# Mutating a minibinder against TAPETUM DETERMINANT 1-like protein

How can a small protein grip a surface where exposed aromatic and aliphatic side chains lie beside positively charged arginines? It must cover the greasy groups while leaving the polar ones with partners or water. That is the problem this site poses on Protein TAPETUM DETERMINANT 1-like, from Pentapetalae, for a 66-residue minibinder.

Target (possibly one domain of the protein): MISPSLAGASSKNYSHNESNNRSTTAEQQWKSQINRKLLVHGACTHRDISILQSRDTTSGIPQYIVQIVNTCEAGCAPSEVHVHCGWFASARIVNPRTFRRLSYDDCLVNGGKPLKTCQIIRFTYSNSFMYPLKFKSAKFC

Starting binder: GEEEIDLEEFEKENPDFFKALDENFPPLLEGFKQSMKKIDYDGEIVYALVFTNDKGLKLYLQTEQQ

A model of the two together, with the target as the first chain:
């Protein structure tokens, strides 16, 4: 028997006794749903840093549009984000506050400042070669 | 703005960068002439080795000094 309960708001965590065949199952499903929501708020990881490149169709030297995005919904924002970049060079210098070469195969994103959730770091570089820019390291809290 | 600076003097002051460049020289830059530039990017100072070919193409490689 399923009874609407006047004491629904007054029940301890799970006040009703096992009296009907569905009440325990619904409670377990409710707790499982809450646990999944709590897991979504875990710490950020390297998999939350997405690096996307596309070639801009222009005549002359190719131009590549780079977007670096933090997709993490919870935790502190990753900082000191480094990218593998080989001998990064460009026909037009990229804003060093956005993307800067530090040494061979080591480029700094956003001047090392934290990347906020859904913040997009965008820049364009020009070269006949497209660098396979890949995540290298970051400080995850 | 760009300001050309003395490449030979910069090499003396930054030997590790040029040693690494020579040991692992990017093949796509063979035949390019080198010059050294100090670049003011909206108040941020950047030093770059600039590679220029016969067609006038310039590629900027920021150095490890800044």
């Amino acid at each position: 028997m399923i009874s609407p309960s006047l004491a629904g708001a007054s029940s301890k965590n799970y006040s009703h006794n096992e009296s009907n065949n569905r009440s325990t199952t619904a409670e377990q499903q409710w707790k499982s749903q809450i646990n999944r929501k709590l897991l979504v708020h875990g710490a950020c990881t390297h998999r939350d840093i997405s690096i996307l490149q596309s070639r801009d169709t222009t005549s002359g030297i190719p131009q590549y549009i780079v977007q670096i995005v933090n997709t993490c919904e919870a935790g502190c924002a990753p900082s000191e984000v480094h990218v593998h970049c080989g001998w990064f060079a460009s026909a037009r210098i990229v804003n060093p506050r956005t993307f800067r070469r530090l040494s061979y195969d080591d480029c700094l994103v956003n001047g090392g400042k934290p990347l906020k959730t859904c913040q997009i770091i965008r820049f364009t570089y020009s070269n006949s070669f497209m660098y396979p820019l890949k995540f290298k390291s970051a400080k995850f809290c | 703005g760009e300001e050309e600076i003395d490449l030979e003097e910069f090499e003396k002051e930054n030997p590790d960068f040029f040693k690494a460049l020579d040991e692992n020289f990017p093949p796509l830059l063979e035949g390019f002439k080198q010059s050294m530039k100090k670049i003011d990017y909206d108040g941020e100072i950047v030093y770059a080795l600039v590679f220029t070919n016969d067609k006038g193409l310039k590629l900027y490689l920021q150095t490890e000094q800044q």

All complexes here are computer models, so every structure and binding outcome is predicted rather than measured. Each trial mutates the working design, meaning the best binder so far, and is judged against it.

1. Binder Phe17, in the second helix, grazes target Trp87 and Arg101. Would Phe17 to Lys count as an affinity-maturing mutation? Prediction: No, it erodes affinity sharply. The model finds no reliable binding mode. Such light contacts hardly explain this; the ring may support the binder's own fold, or lysine may repel the arginine.

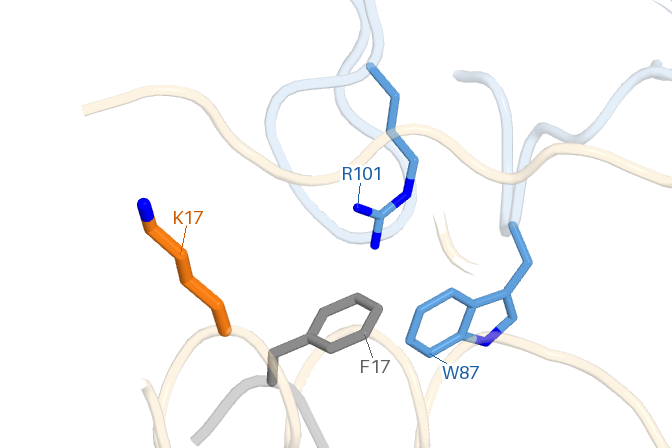
Phe17 to Lys, overlaid on the earlier pose near Trp87 and Arg101, with the old side chain gray, the new one orange and target residues blue. The close-ups each come from a single predicted structure, whose polar contacts are dashed; the text follows the consensus of the predictions, so the two can differ.

2. Binder Tyr41, in the second strand, lies against target Ile93, Asn95 and Pro96, while Leu59, in the fourth, meets target Ser90 and Ala91. Is binding tighter, looser or the same with Tyr41 to Ala and Leu59 to Ser? Prediction: Much looser. No convincing complex emerges. Both mutations remove nonpolar surface, a likely cause, but their shares cannot be separated.

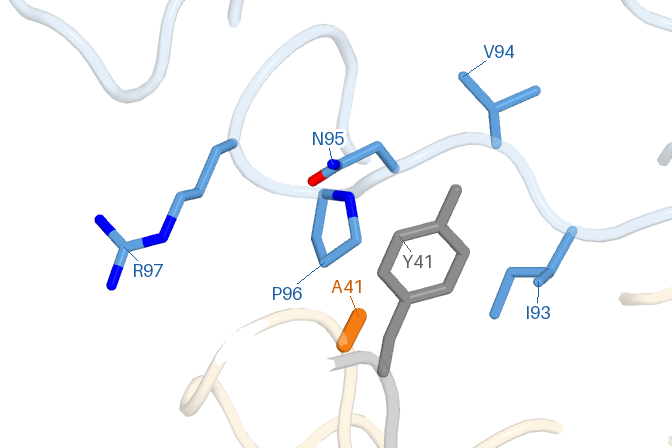
Tyr41 to Ala beside target Ile93, Asn95 and Pro96.

3. Binder loop residue Leu28 touches target Phe129, and Gln62, in the fourth strand, forms backbone-mediated hydrogen bonds with target Arg101. Do Leu28 to Gln and Gln62 to Glu together gain or lose affinity? Prediction: They gain a great deal, and this becomes the working design. Gln28 still touches Phe129, Glu62 keeps the hydrogen bonds and adds contact with target Arg100, and binder Asn24 gains a hydrogen bond to target Tyr104. Negative charge plausibly suits these arginines, though neither mutation is tested alone.

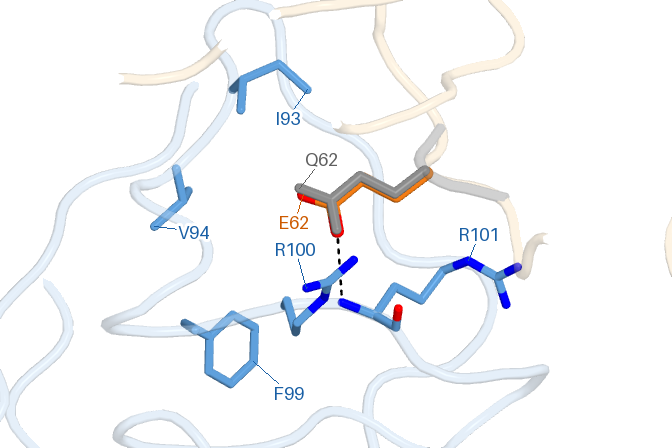
Gln62 to Glu beside target Arg100 and Arg101.

4. Binder Leu59 now rests on target Ser90, Ala91 and Asn127. Should Leu59 to Met bind worse than the working design? Prediction: Yes, far worse. Methionine meets the same residues, and binder Glu64 gains contact with target Leu102, so the contacts leave the loss unexplained. Leucine's branched shape may simply fit better.

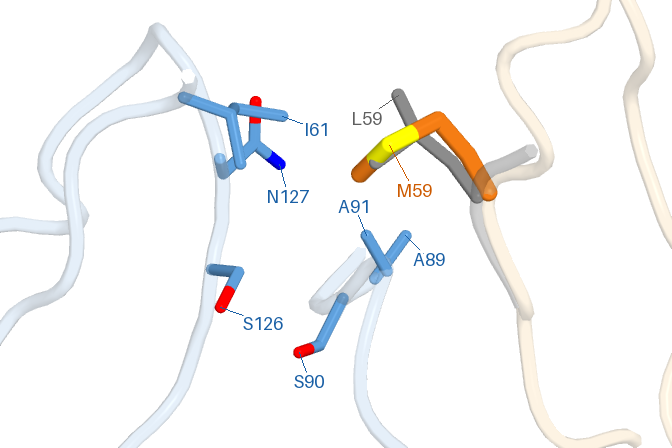
Leu59 to Met near target Ser90, Ala91 and Asn127.

5. Binder Pro26, in a loop, sits against target Trp87. Does Pro26 to Ile mature affinity? Prediction: No, affinity falls steeply. Isoleucine still reaches the tryptophan, but binder Asn24 trades its hydrogen bonds to target Trp87 and Tyr104 for simple contact with Trp87, and Gln28 leaves target Phe129. Proline's rigidity probably positions the neighboring residues.

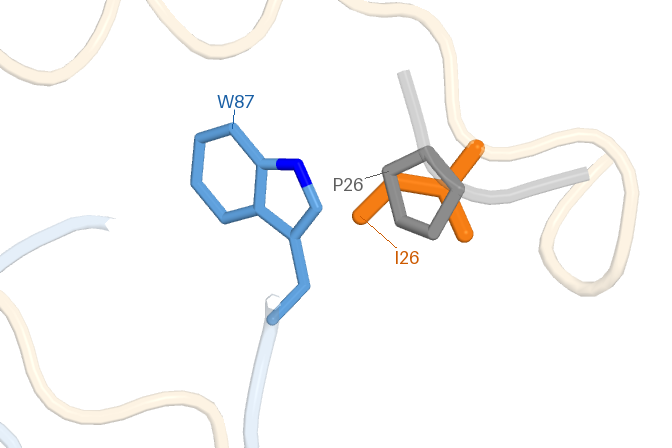
Pro26 to Ile beside target Trp87.

6. Binder Leu61, in the fourth strand, nestles against target Trp87, Ala89 and Arg101. What is the verdict on Leu61 to Ser: tighter, looser or the same? Prediction: Much looser. Serine hydrogen-bonds to target Trp87, Arg101 and the Phe88 backbone, while binder Asn24 and Glu62 lose hydrogen bonds. The new polar contacts apparently cannot replace leucine's nonpolar bulk.

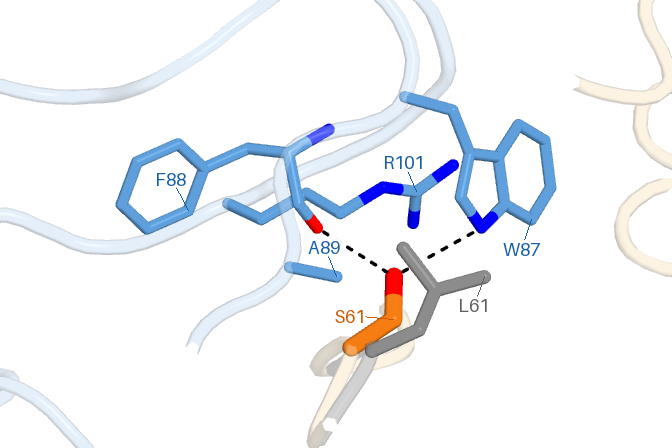
Leu61 to Ser among target Trp87, Phe88, Ala89 and Arg101.

7. Binder Tyr60, on the same strand, pairs backbone to backbone with target Ser90 and covers Ala91 and Ile93. Does Tyr60 to Ile gain or lose affinity? Prediction: It loses heavily. The binder has no well-defined placement. Isoleucine suits strands, but probably cannot match the ring's broad reach.

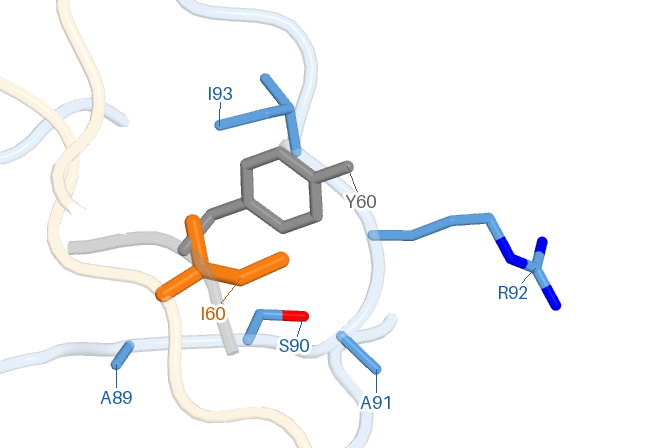
Tyr60 to Ile, overlaid on the earlier pose near target Ser90, Ala91 and Ile93.

8. Binder Gly43, in the loop between the second and third strands, just brushes target Arg97. Would Gly43 to Trp bind worse than the working design? Prediction: Yes, much worse. No credible docking remains. The turn may need backbone angles that glycine adopts easily, or lack room for an indole.

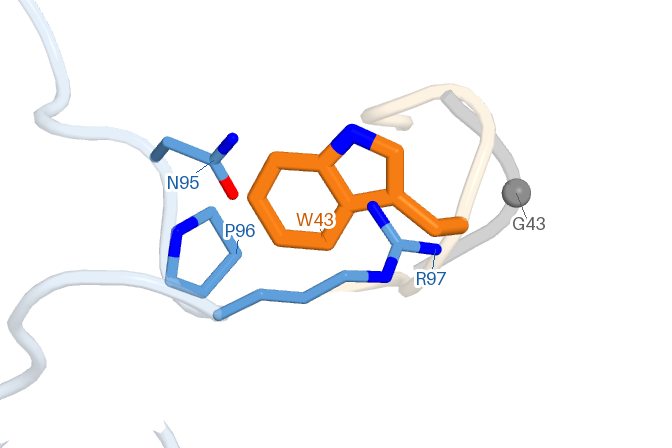
Gly43 to Trp, overlaid on the earlier pose near target Asn95, Pro96 and Arg97.

9. Binder Glu62 touches target Arg100 and hydrogen-bonds with Arg101. Would Glu62 to Lys be an affinity-maturing mutation? Prediction: No, it erodes affinity severely. The model cannot settle on a complex. Repulsion by the arginines is the likely reason, since both neutral glutamine and acidic glutamate dock here.

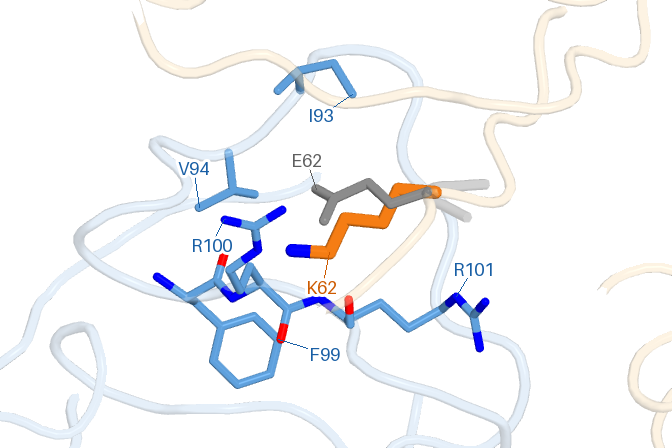
Glu62 to Lys, overlaid on the earlier pose near target Arg100 and Arg101.

10. Binder Glu44, in the third strand, touches target Pro96 and forms salt bridges with Arg97 and Arg100; loop residue Glu64 skims target Arg101, Leu102 and Ser103. Tighter, looser or the same for Glu44 to Ser with Glu64 to Lys? Prediction: Looser. Ser44 offers only a hydrogen bond to Arg97, and Lys64 makes no lasting contact. The lost salt bridges and the added positive charge could each contribute.

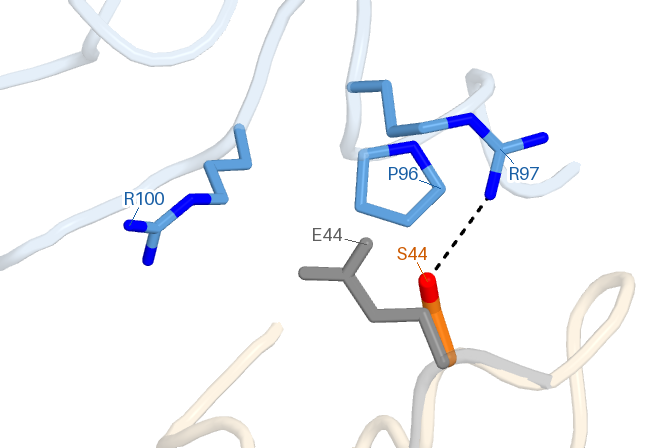
Glu44 to Ser beside target Pro96, Arg97 and Arg100.

11. The working design's Glu44 still pairs with target Arg97 and Arg100. Does Glu44 to Arg gain or lose affinity? Prediction: It loses a great deal. No dependable bound arrangement appears, probably because attraction has become repulsion.

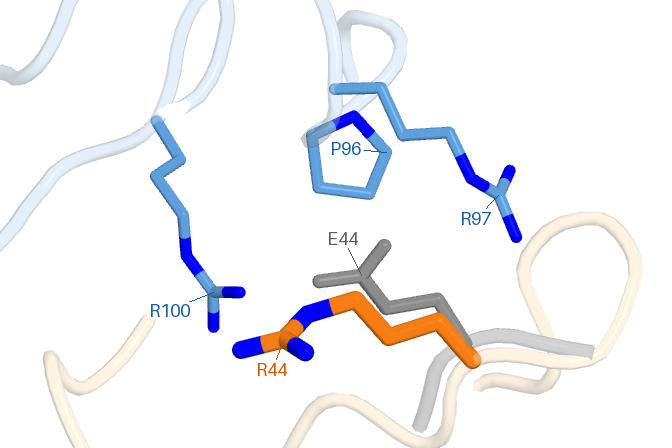
Glu44 to Arg, overlaid on the earlier pose near target Pro96, Arg97 and Arg100.

12. Binder Leu59 and Tyr60 together cover target Ser90, Ala91, Ile93 and Asn127. Should Leu59 to His with Tyr60 to Ala bind worse than the working design? Prediction: Yes, by a wide margin. His59 hydrogen-bonds to Asn127 and Ala60 keeps the backbone pairing with Ser90, but both lose their packing, and binder Glu62 loses a hydrogen bond. Backbone pairing seems insufficient without side-chain coverage.

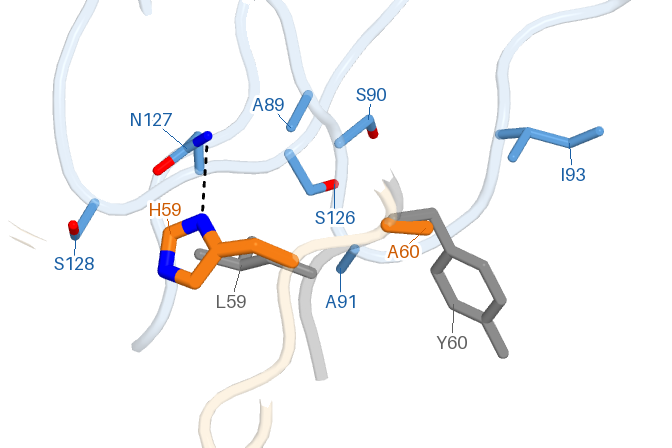
Leu59 to His and Tyr60 to Ala near target Ser90, Ala91, Ile93 and Asn127.

13. Binder Ile39, in the second strand, leans on target Ile93. Does Ile39 to Met mature affinity? Prediction: No, it erodes affinity. Methionine keeps that contact and binder Ala20 reaches target Trp87, but binder Val46 leaves target Pro96. The stiffer, branched isoleucine may hold the sheet in better position.

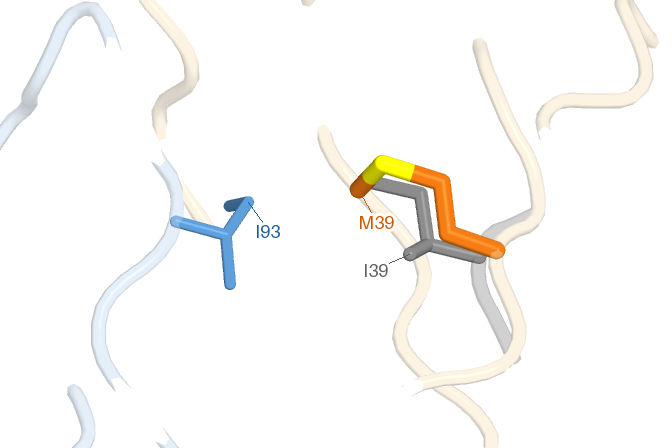
Ile39 to Met beside target Ile93.

14. Binder Gln28 touches target Phe129, and Leu57, in the fourth strand, touches target Ile61. How does binding fare with Gln28 to Ala and Leu57 to Phe: tighter, looser or the same? Prediction: Much looser. Phe57 still meets Ile61, but Ala28 has no steady partner, and binder Asn24 loses its hydrogen bonds to target Trp87 and Tyr104. A shifted loop or a crowded ring could be responsible.

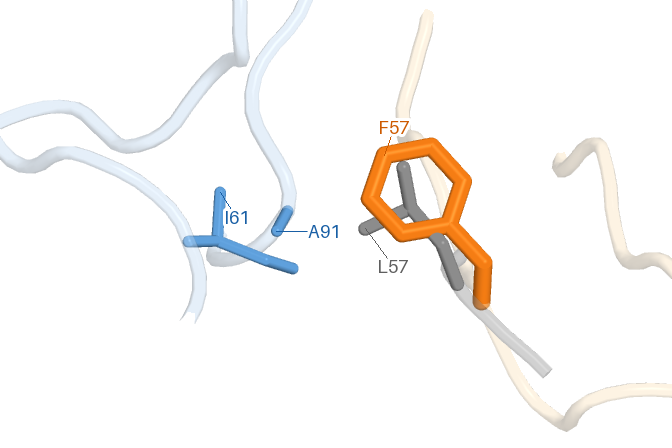
Leu57 to Phe near target Ile61 and Ala91.

15. Binder Glu64, just past the fourth strand, only skims target Arg101, Leu102 and Ser103. Does Glu64 to Pro gain or lose affinity? Prediction: It gains, and the variant becomes the working design. Proline settles against Leu102. Its ring likely supplies a nonpolar contact while steadying the binder's tail.

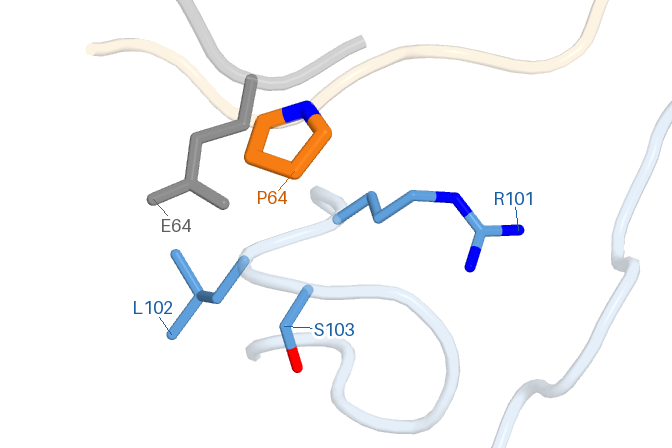
Glu64 to Pro beside target Arg101, Leu102 and Ser103.

16. Binder Pro26 rests on target Trp87, and Tyr41 spans target Ile93 through Pro96. Would Pro26 to Ile with Tyr41 to Ile bind worse than the working design? Prediction: Yes, worse. Ile26 keeps Trp87, but Ile41 misses target Val94, and binder Leu61 loses target Arg101. Since Pro26 to Ile already hurt an earlier design, the cost of replacing the tyrosine is uncertain.

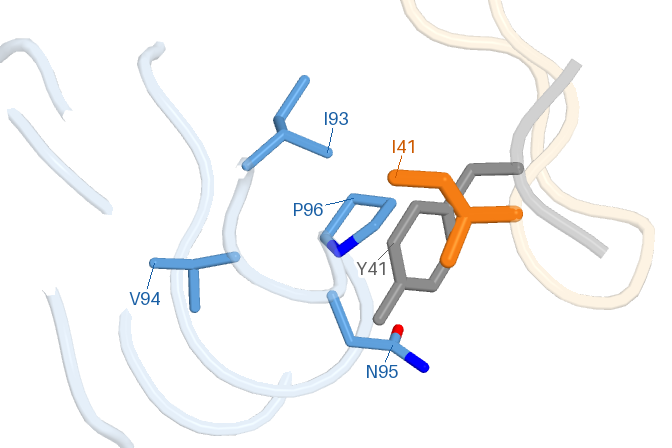
Tyr41 to Ile along target Ile93, Val94, Asn95 and Pro96.

17. Binder Ala20, in the second helix, touches target Tyr104, while Lys58, in the fourth strand, grazes target Ser90 and Ala91. Do Ala20 to Leu and Lys58 to Pro mature affinity? Prediction: No, they erode it drastically. The model yields no trustworthy complex. Proline lacks a backbone NH and may distort the strand, while leucine could crowd the helix face.

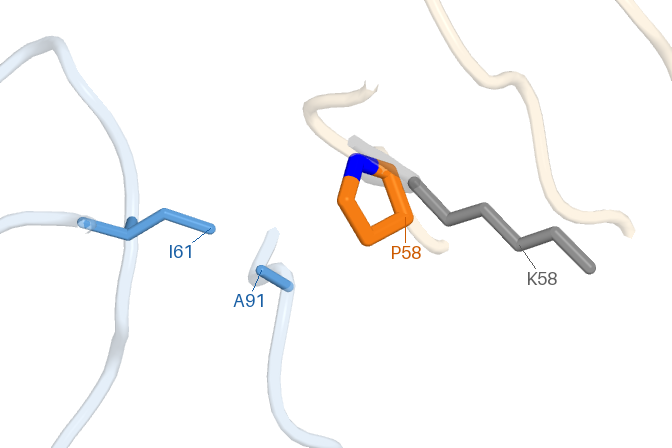
Lys58 to Pro near target Ile61 and Ala91.

18. Binder Ala20 still lies against target Tyr104. Is Ala20 to Leu alone tighter, looser or the same? Prediction: About the same, so the working design stands. Leucine touches target Trp87 instead, apparently an even exchange. This tolerance points to Lys58 to Pro as the main cause of the previous trial's loss.

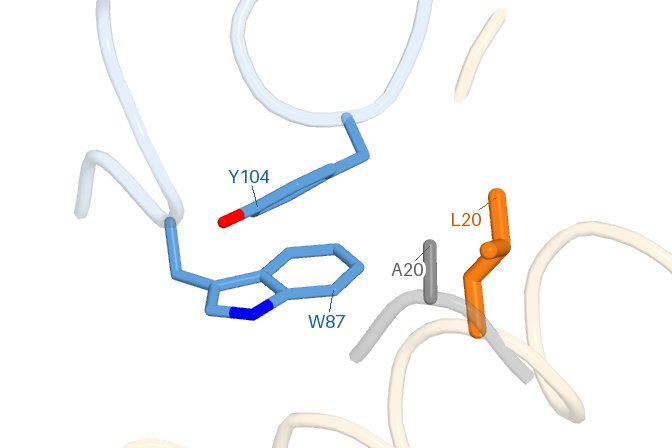
Ala20 to Leu near target Trp87 and Tyr104.

The best design comes from trial 15 and carries Leu28 to Gln, Gln62 to Glu and Glu64 to Pro. It is predicted to bind far better than the starting binder, with a confidently modeled interface.

Final binder: GEEEIDLEEFEKENPDFFKALDENFPPQLEGFKQSMKKIDYDGEIVYALVFTNDKGLKLYLETPQQ

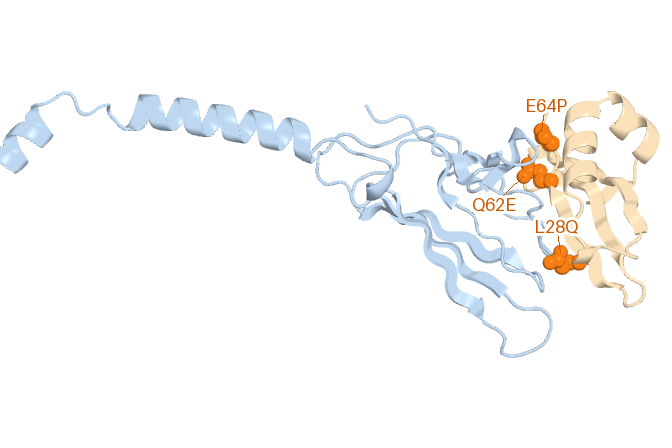
The final complex, with the target pale blue, the binder pale orange and side chains that differ from the start as orange spheres.

What does this target want? The predictions favor an intact binder strand paired with target Ser90, carrying leucine at 59 and 61 and tyrosine at 60 to cover the surface around target Trp87, Ala91 and Ile93. Binder Ile39 and Tyr41 extend that coverage over target Ile93 through Pro96. They also favor glutamates at binder positions 44 and 62, facing the target's arginines, and proline at 64 against target Leu102. Binder Phe17, Pro26 and Gly43 are best kept, probably for their structural roles, whereas position 20 accepts alanine or leucine.

The predictions disfavor positive charge near the arginines, proline within the pairing strand, and small or polar replacements for its packing residues. Even swaps of one nonpolar side chain for another fare poorly at 39 and 59, suggesting that shape matters as well as hydrophobicity.